# Reshaping a minibinder against prephenate dehydratase

The surface this binder covers centers on a helix of prephenate dehydratase from a Lachnospiraceae bacterium. Leucine and alanine side chains form a small nonpolar patch there, bordered by glutamates and arginines.

Target sequence: MLNRIAYCGVEGAFAHIVAKKLFPDDIYVSFASFKEAYDAVVSGECERAVLPVENSYAGKVKDVVNLLDTGKLSVEGTYSFPIVQNLLGIRGSRLSDIKTVISHPKALEQCDNYIKRRGYRVTESSNTAVAAKEVLDKQDMSFAAIASLETAARYGLKVLEEKINERDDNTTTFAVVSNIKEEKEN

The 63-residue starting binder: QRYEFFFPMLDEDMLRLYLKVLDLLEEKGLDKKMRNFEDVVKSSKDPKEVYEYMKRVYEEAKQ

This is the structural model for those sequences.
């Protein structure tokens, strides 16, 4: 019998990837909010949930931390995954057109060696989604954002180069939660 | 809510394929097919079906 693994659709591309890596033979069920995914495990609709607890762009995910603090579910473990960064331009641009990159400071740091090798100018943004929207709105072939593949798809940006981060020190940490409360004694 | 999941049924490999199909359709000048492709993928509820659909669109566009 296959288990049902809840994740939140708001962050589902990454959370879905994590769920597949952790539970490769199970069924993945998307929910509209962290609370709904959590509650699906409380009710028994799903056996487990994979929920982000800390994001390098936004810090702690307070809604999830608050849910965990209720104590209704056990935390089976926490797992950290490196954030993959990609170079995103407007459609029609080429890698050779790019002169300036925009992203969150942490994403820029993760890609520092790449940026230096290319000689790009750098502009900071409050998060990678805002950076992607700025690039889209500018409609200027010389600007690129540094962000995820999901962000590229969301804003209709072209991926000019994949996986430009050489450092894996920028991570998202996920908690796996379940109803299993009585099995763990040391 | 600050972050929205745009493609709830797509993992990273499927997102890569999605973007690759769009690149090919753009290269071929097939704008109507691009819009239809996006609409079909966004409305899908079945990851296996959408993966096979994307592969089929890619192979047809290459020809």

Nothing here has been measured in a lab: the structures and all effects on binding are a model's predictions.

At the start, the binder's first helix lays L15, Y18 and L19 over the target patch of L149, A152 and A153. Around them, binder R16 forms a salt bridge with target E162, while binder D23 and E26 pair with target R91. Each mutant is made from the running best, initially this design, and compared with it.

## Y18V, L19M and D23E

Predicted binding is greatly reduced by these first-helix changes. Beforehand, binder Y18 and L19 cover target A153, L19 also meets L149 and A152, and binder D23 pairs with target R91. The mutant cannot be placed reliably, so its contacts are unknown. Valine's shorter reach, methionine's flexibility or glutamate's extra length could each disturb the fit. The starting design stays.

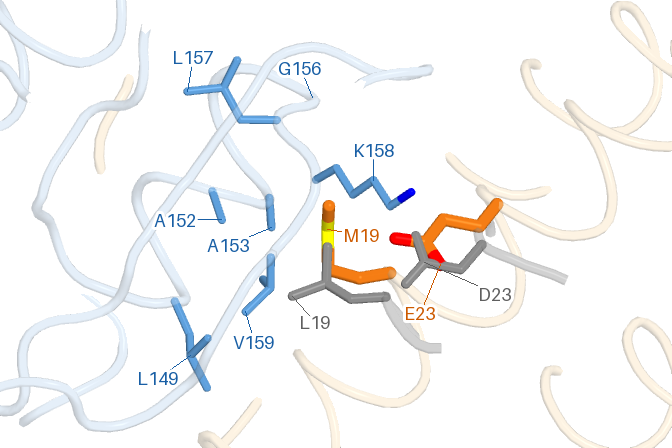
L19M and D23E near target L149, A152 and A153, with old side chains in gray, new ones in orange and target residues in blue. Each close-up shows one of several predicted models, with close polar atoms joined by dashes; the text counts only contacts that most of the models share.

## F5W, E12N and L19V

This mutant has reduced predicted binding and is dropped. Binder F5, in the opening loop, only grazes the target, while helix residues E12 and L19 rest against target L149. No dependable pose emerges afterward. Valine is shorter than leucine and less suited to a helix, making position 19 a plausible but unproven cause.

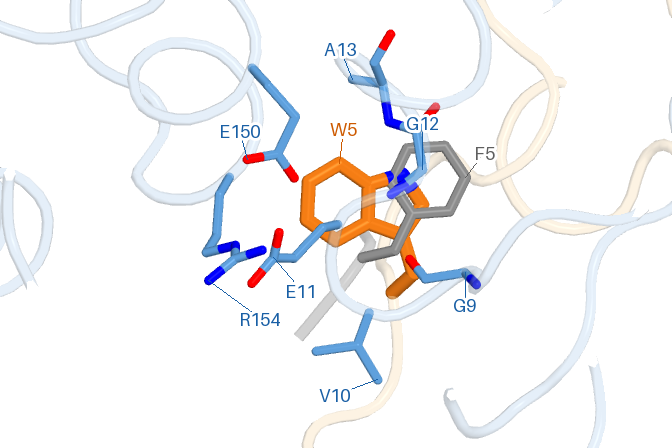
F5W, with the mutant laid onto the earlier pose, near target V10, G12, E150 and R154.

## E12D

Predicted binding is essentially unchanged, and the running best stays. The binder's glutamate leans on target L149, whereas aspartate, with the same charge and one carbon less, only brushes L149 and I17. Close contact from this first-helix position seems to contribute little.

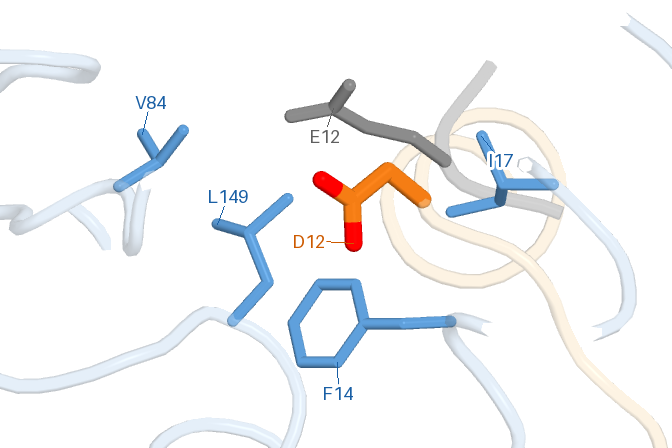
E12D beside target F14, I17, V84 and L149.

## D11S, E12D and Y51D

Together these changes leave predicted binding about the same, and none is kept. The binder shifts, with loop position 11 trading a faint contact with target K20 for one with G12. Binder D12 again sits loosely by target L149, and position 51, in the third helix, makes no lasting contact as either residue.

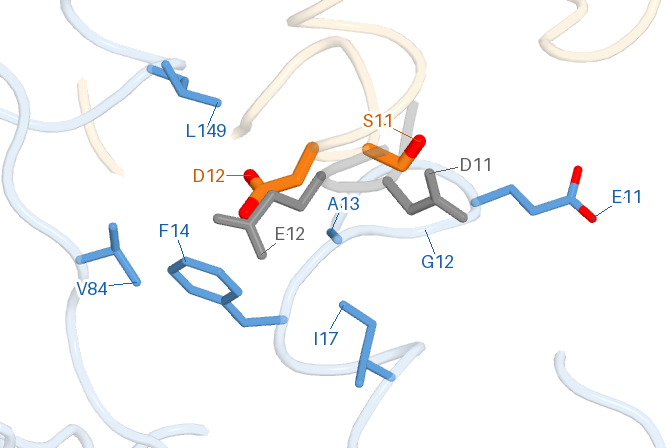
E12D and D11S near target G12, F14 and L149.

## Y3F, E12A and L22R

Here predicted binding is reduced, so the starting design remains. Binder Y3, in the opening loop, lies against target V10 and R154 and hydrogen-bonds to E150. Phenylalanine lacks its hydroxyl group. In the first helix, E12A trims a side chain touching target L149, and L22R puts a positive charge near target R91. A lost hydrogen bond or charge repulsion could be responsible, but the mutant has no reliable pose to settle it.

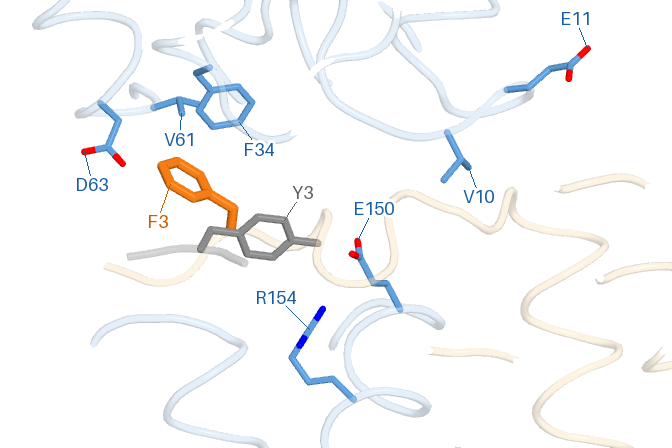
Y3F among target V10, F34, E150 and R154.

## P8E, D11S and M14Q

Predicted binding is improved, and this mutant becomes the running best. The binder settles into a new pose. Where its P8 skimmed target H16, E8 lies against E150. Binder S11 meets target G12, and Q14 in the first helix lightly touches target V10.

Unchanged loop residues gain too: binder F5 reaches target F34, and binder M9 contacts target G9 and forms a backbone-to-backbone hydrogen bond with V10. Removing a rigid proline may let the loop rearrange, though no mutant tests that alone. Charge attraction cannot explain the meeting of two glutamates.

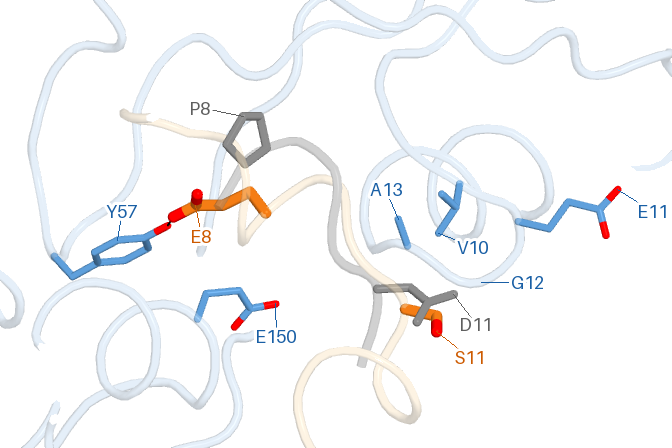
P8E and D11S near target V10, G12 and E150, with the old binder laid onto the new pose.

## R16H, E38R and K42E

With these changes predicted binding is improved, and all three carry forward. Binder R16 pairs with target E162 but also sits near the positive K163. The mostly neutral histidine keeps the contact with target L149 and hydrogen-bonds to E162 without that repulsion.

In the second helix, binder E38 only grazes target G156, whereas R38 hydrogen-bonds to the backbone of R154. That lies near the end of a target helix, where exposed carbonyls suit a positive donor. Binder position 42 stays peripheral. The gain could come from any of the three.

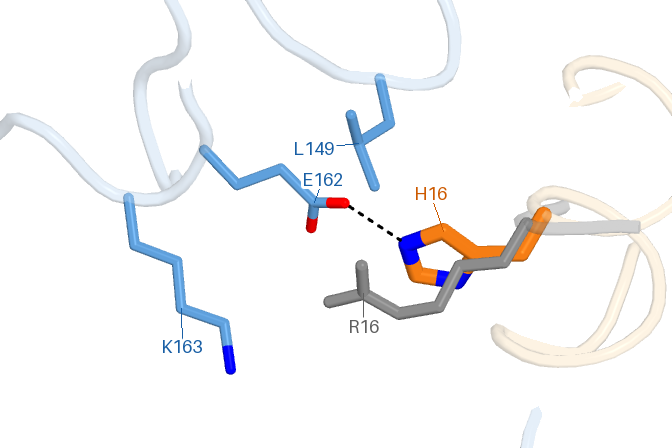
R16H beside target L149, E162 and K163.

## M9R

This single loop change reduces predicted binding and is set aside. Binder M9 nestles against target C8 and G9, its backbone bonded to V10. Arginine gives up those contacts for a glancing touch on target K20. As the pose shifts, binder F5 leaves target F34 and V61, and binder E8 gains a backbone hydrogen bond to target E150 but sits close to its like charge. Methionine appears to hold this loop arrangement in place.

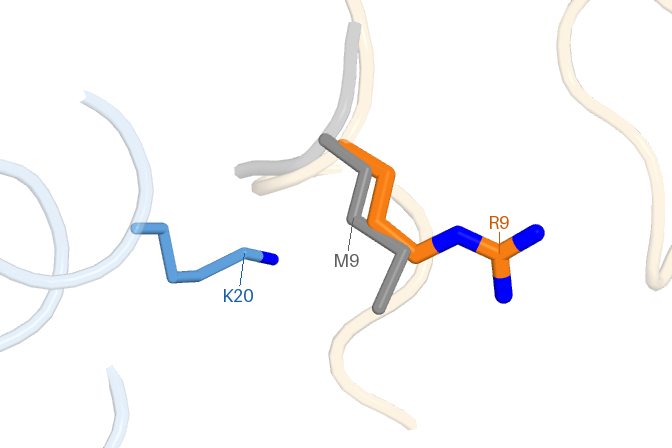
M9R near target K20, with the old binder laid onto the new pose.

## M9W, Q14M and P47W

Predicted binding is reduced, and the running best stands. Binder W9 abandons target C8, G9 and V10 to lie against H16, with backbone hydrogen bonds to H16 and K20. Binder M14 loses the contact Q14 had with target V10, and W47, in the third helix, only skims target P24. Binder F5 again leaves its partners, and the new contacts apparently do not make up for the old.

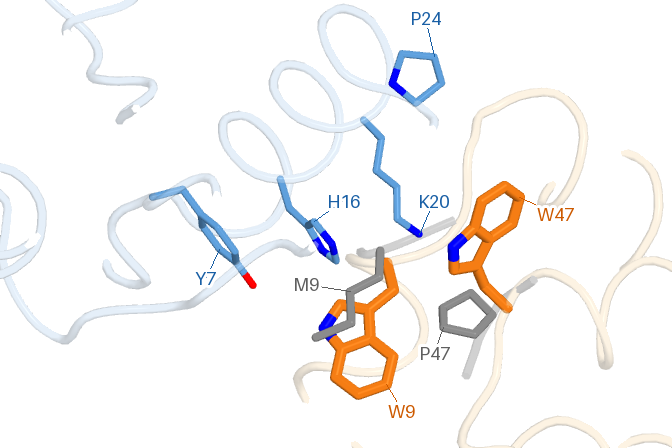
M9W and P47W near target H16, K20 and P24, with the old binder laid onto the new pose.

## Q14M, D23G and R38E

The result is a large reduction in predicted binding, and the mutant is discarded. Each replaced residue has a target partner: Q14 touches V10, D23 pairs with R91, and R38 bonds to the R154 backbone. There is no trustworthy new pose, but chemistry suggests some causes. Glycine removes the charge and tends to weaken a helix, and glutamate cannot donate a hydrogen bond as arginine does.

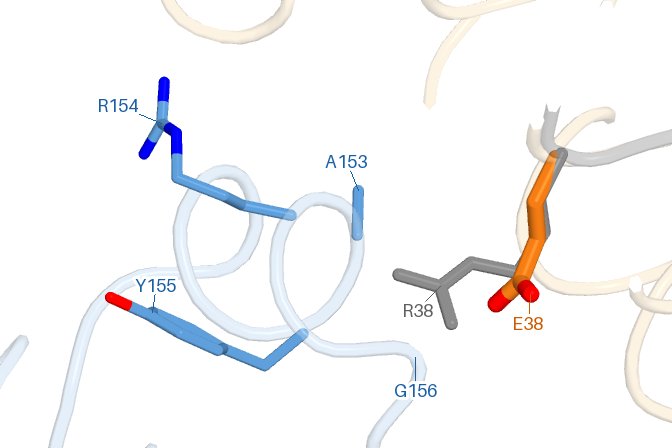
R38E, with the mutant laid onto the earlier pose, beside target A153, R154, Y155 and G156.

## F6D, M9R and D46T

These loop changes improve predicted binding, giving a new running best. Binder F6 has no steady partner, but D6 forms a salt bridge with target K20. Binder R9 leaves methionine's site to lie along target K20 and Y28 and hydrogen-bond to the P24 backbone. Position 46 makes no lasting contact before or after.

In the shifted pose, binder F5 loses target F34 and V61, but binder E8 pairs with K20, touches I17 and makes a backbone hydrogen bond to K21. Since M9R alone was unfavorable, context matters. Plausibly, D6 offsets the positive charge around target K20 and makes the new arrangement worthwhile.

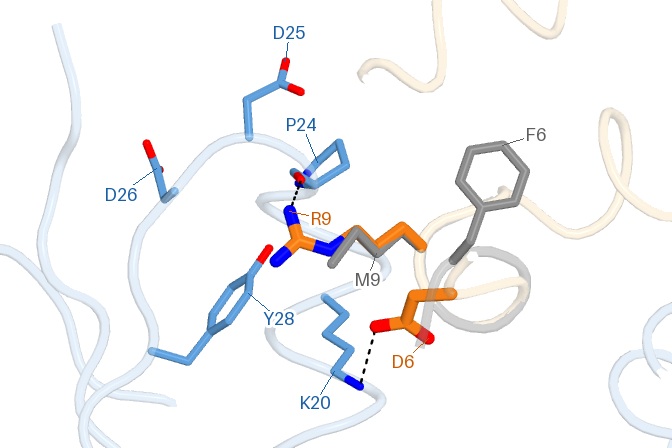
M9R and F6D near target K20, P24 and Y28, with the old binder laid onto the new pose.

## P47V

Predicted binding is improved by this change alone, and it joins the running best. At the start of the binder's third helix, proline only brushes target P24 and D25. Valine sits against P24 and makes a backbone hydrogen bond to D25, probably using the amide hydrogen that proline lacks. Binder R9 also closes in on target P24. These gains seem to outweigh binder E12 moving near the like-charged target E162.

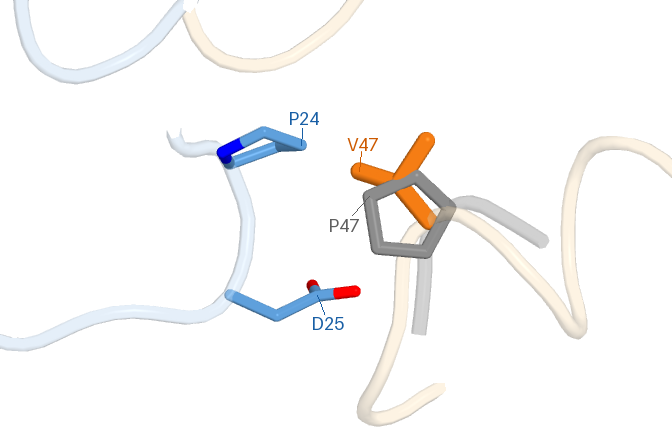
P47V beside target P24 and D25.

## L10A, Y18L and D23Y

Predicted binding is sharply reduced, and the changes are not kept. In the running best, binder loop residue L10 makes a backbone hydrogen bond to target K21, Y18 covers target A153, and D23 pairs with target R91. The mutant's placement is uncertain. Alanine could keep a backbone bond, but tyrosine cannot keep a salt bridge. Every mutant that alters D23 has fared much worse, although always alongside other changes.

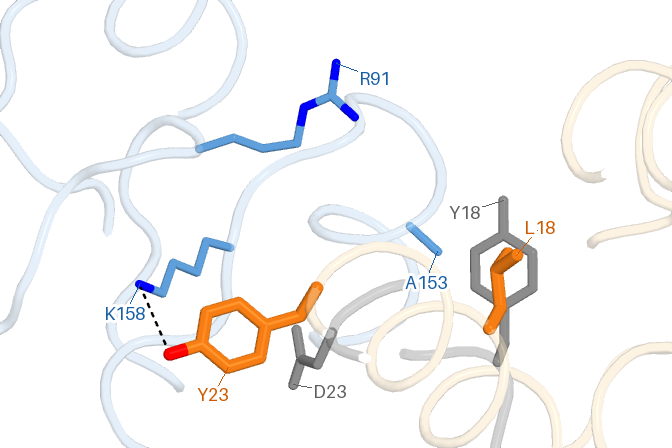
D23Y and Y18L near target R91, A153 and K158.

## H16K, E42A and K45Y

There is no clear change in predicted binding, so the running best holds. Binder K16 still lies against target L149 and replaces histidine's hydrogen bond to E162 with a salt bridge, apparently an even trade. Binder A42 loses a faint contact with target R154, and loop position 45 only grazes target D25 either way.

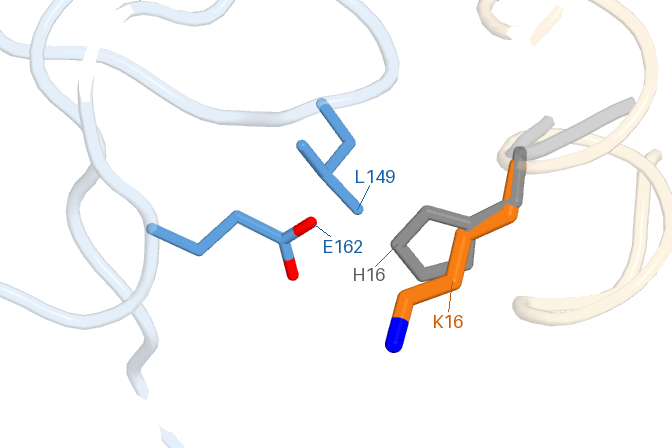
H16K beside target L149 and E162.

## R35Q, V40T and E52A

Predicted binding stays effectively unchanged, and the mutant is not adopted. Binder positions 35 and 40 in the second helix and 52 in the third have no steady target contact before or after, which fits the lack of effect.

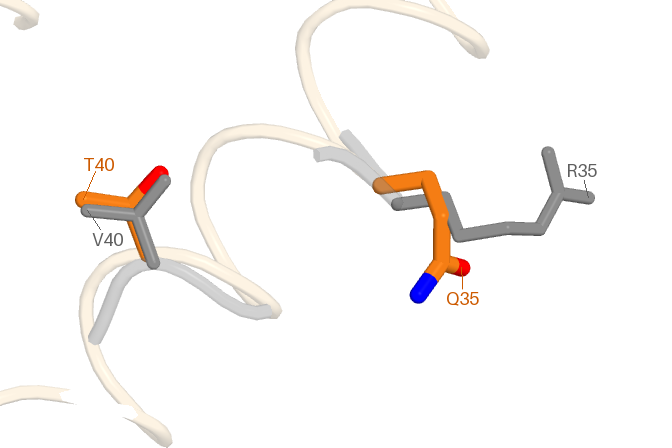
R35Q and V40T, with no target residue close enough to be drawn.

## The overall best design

The best design carries F6D, P8E, M9R, D11S, M14Q, R16H, E38R, K42E, D46T and P47V. Its predicted binding is greatly improved over the start, and its interface is modelled with confidence.

Final sequence: QRYEFDFERLSEDQLHLYLKVLDLLEEKGLDKKMRNFRDVVESSKTVKEVYEYMKRVYEEAKQ

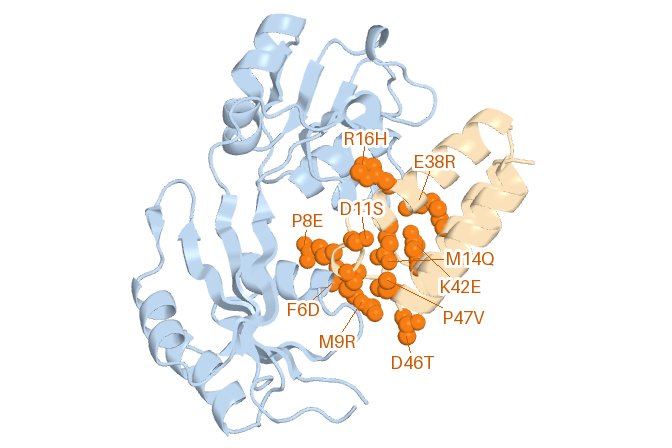
The whole final complex, with the target in pale blue, the binder in pale orange and side chains that differ from the start as orange spheres.

## What this target wants from a binder

The predictions favor nonpolar cover over target L149, A152 and A153, supplied by binder F7, L15, Y18 and L19. Around it, they favor acidic side chains at binder 23 and 26 facing target R91, histidine or lysine at binder 16 for target E162, and a donor such as arginine at binder 38 for the target R154 backbone.

They also favor a second foothold from target K20 to D25. Binder D6 and E8 pair with K20, while binder R9 and V47 engage P24 and D25. Valine in place of proline at 47 is the only gain traced to a single change.

On the evidence of combined changes, avoid replacing binder Y18, L19 or D23, or reversing the charge of R38. Arginine at binder 9 is favored only in the company of F6D and D46T. Binder positions 35, 40, 42, 45, 51 and 52 appear to tolerate change, with little predicted gain from the substitutions tried there.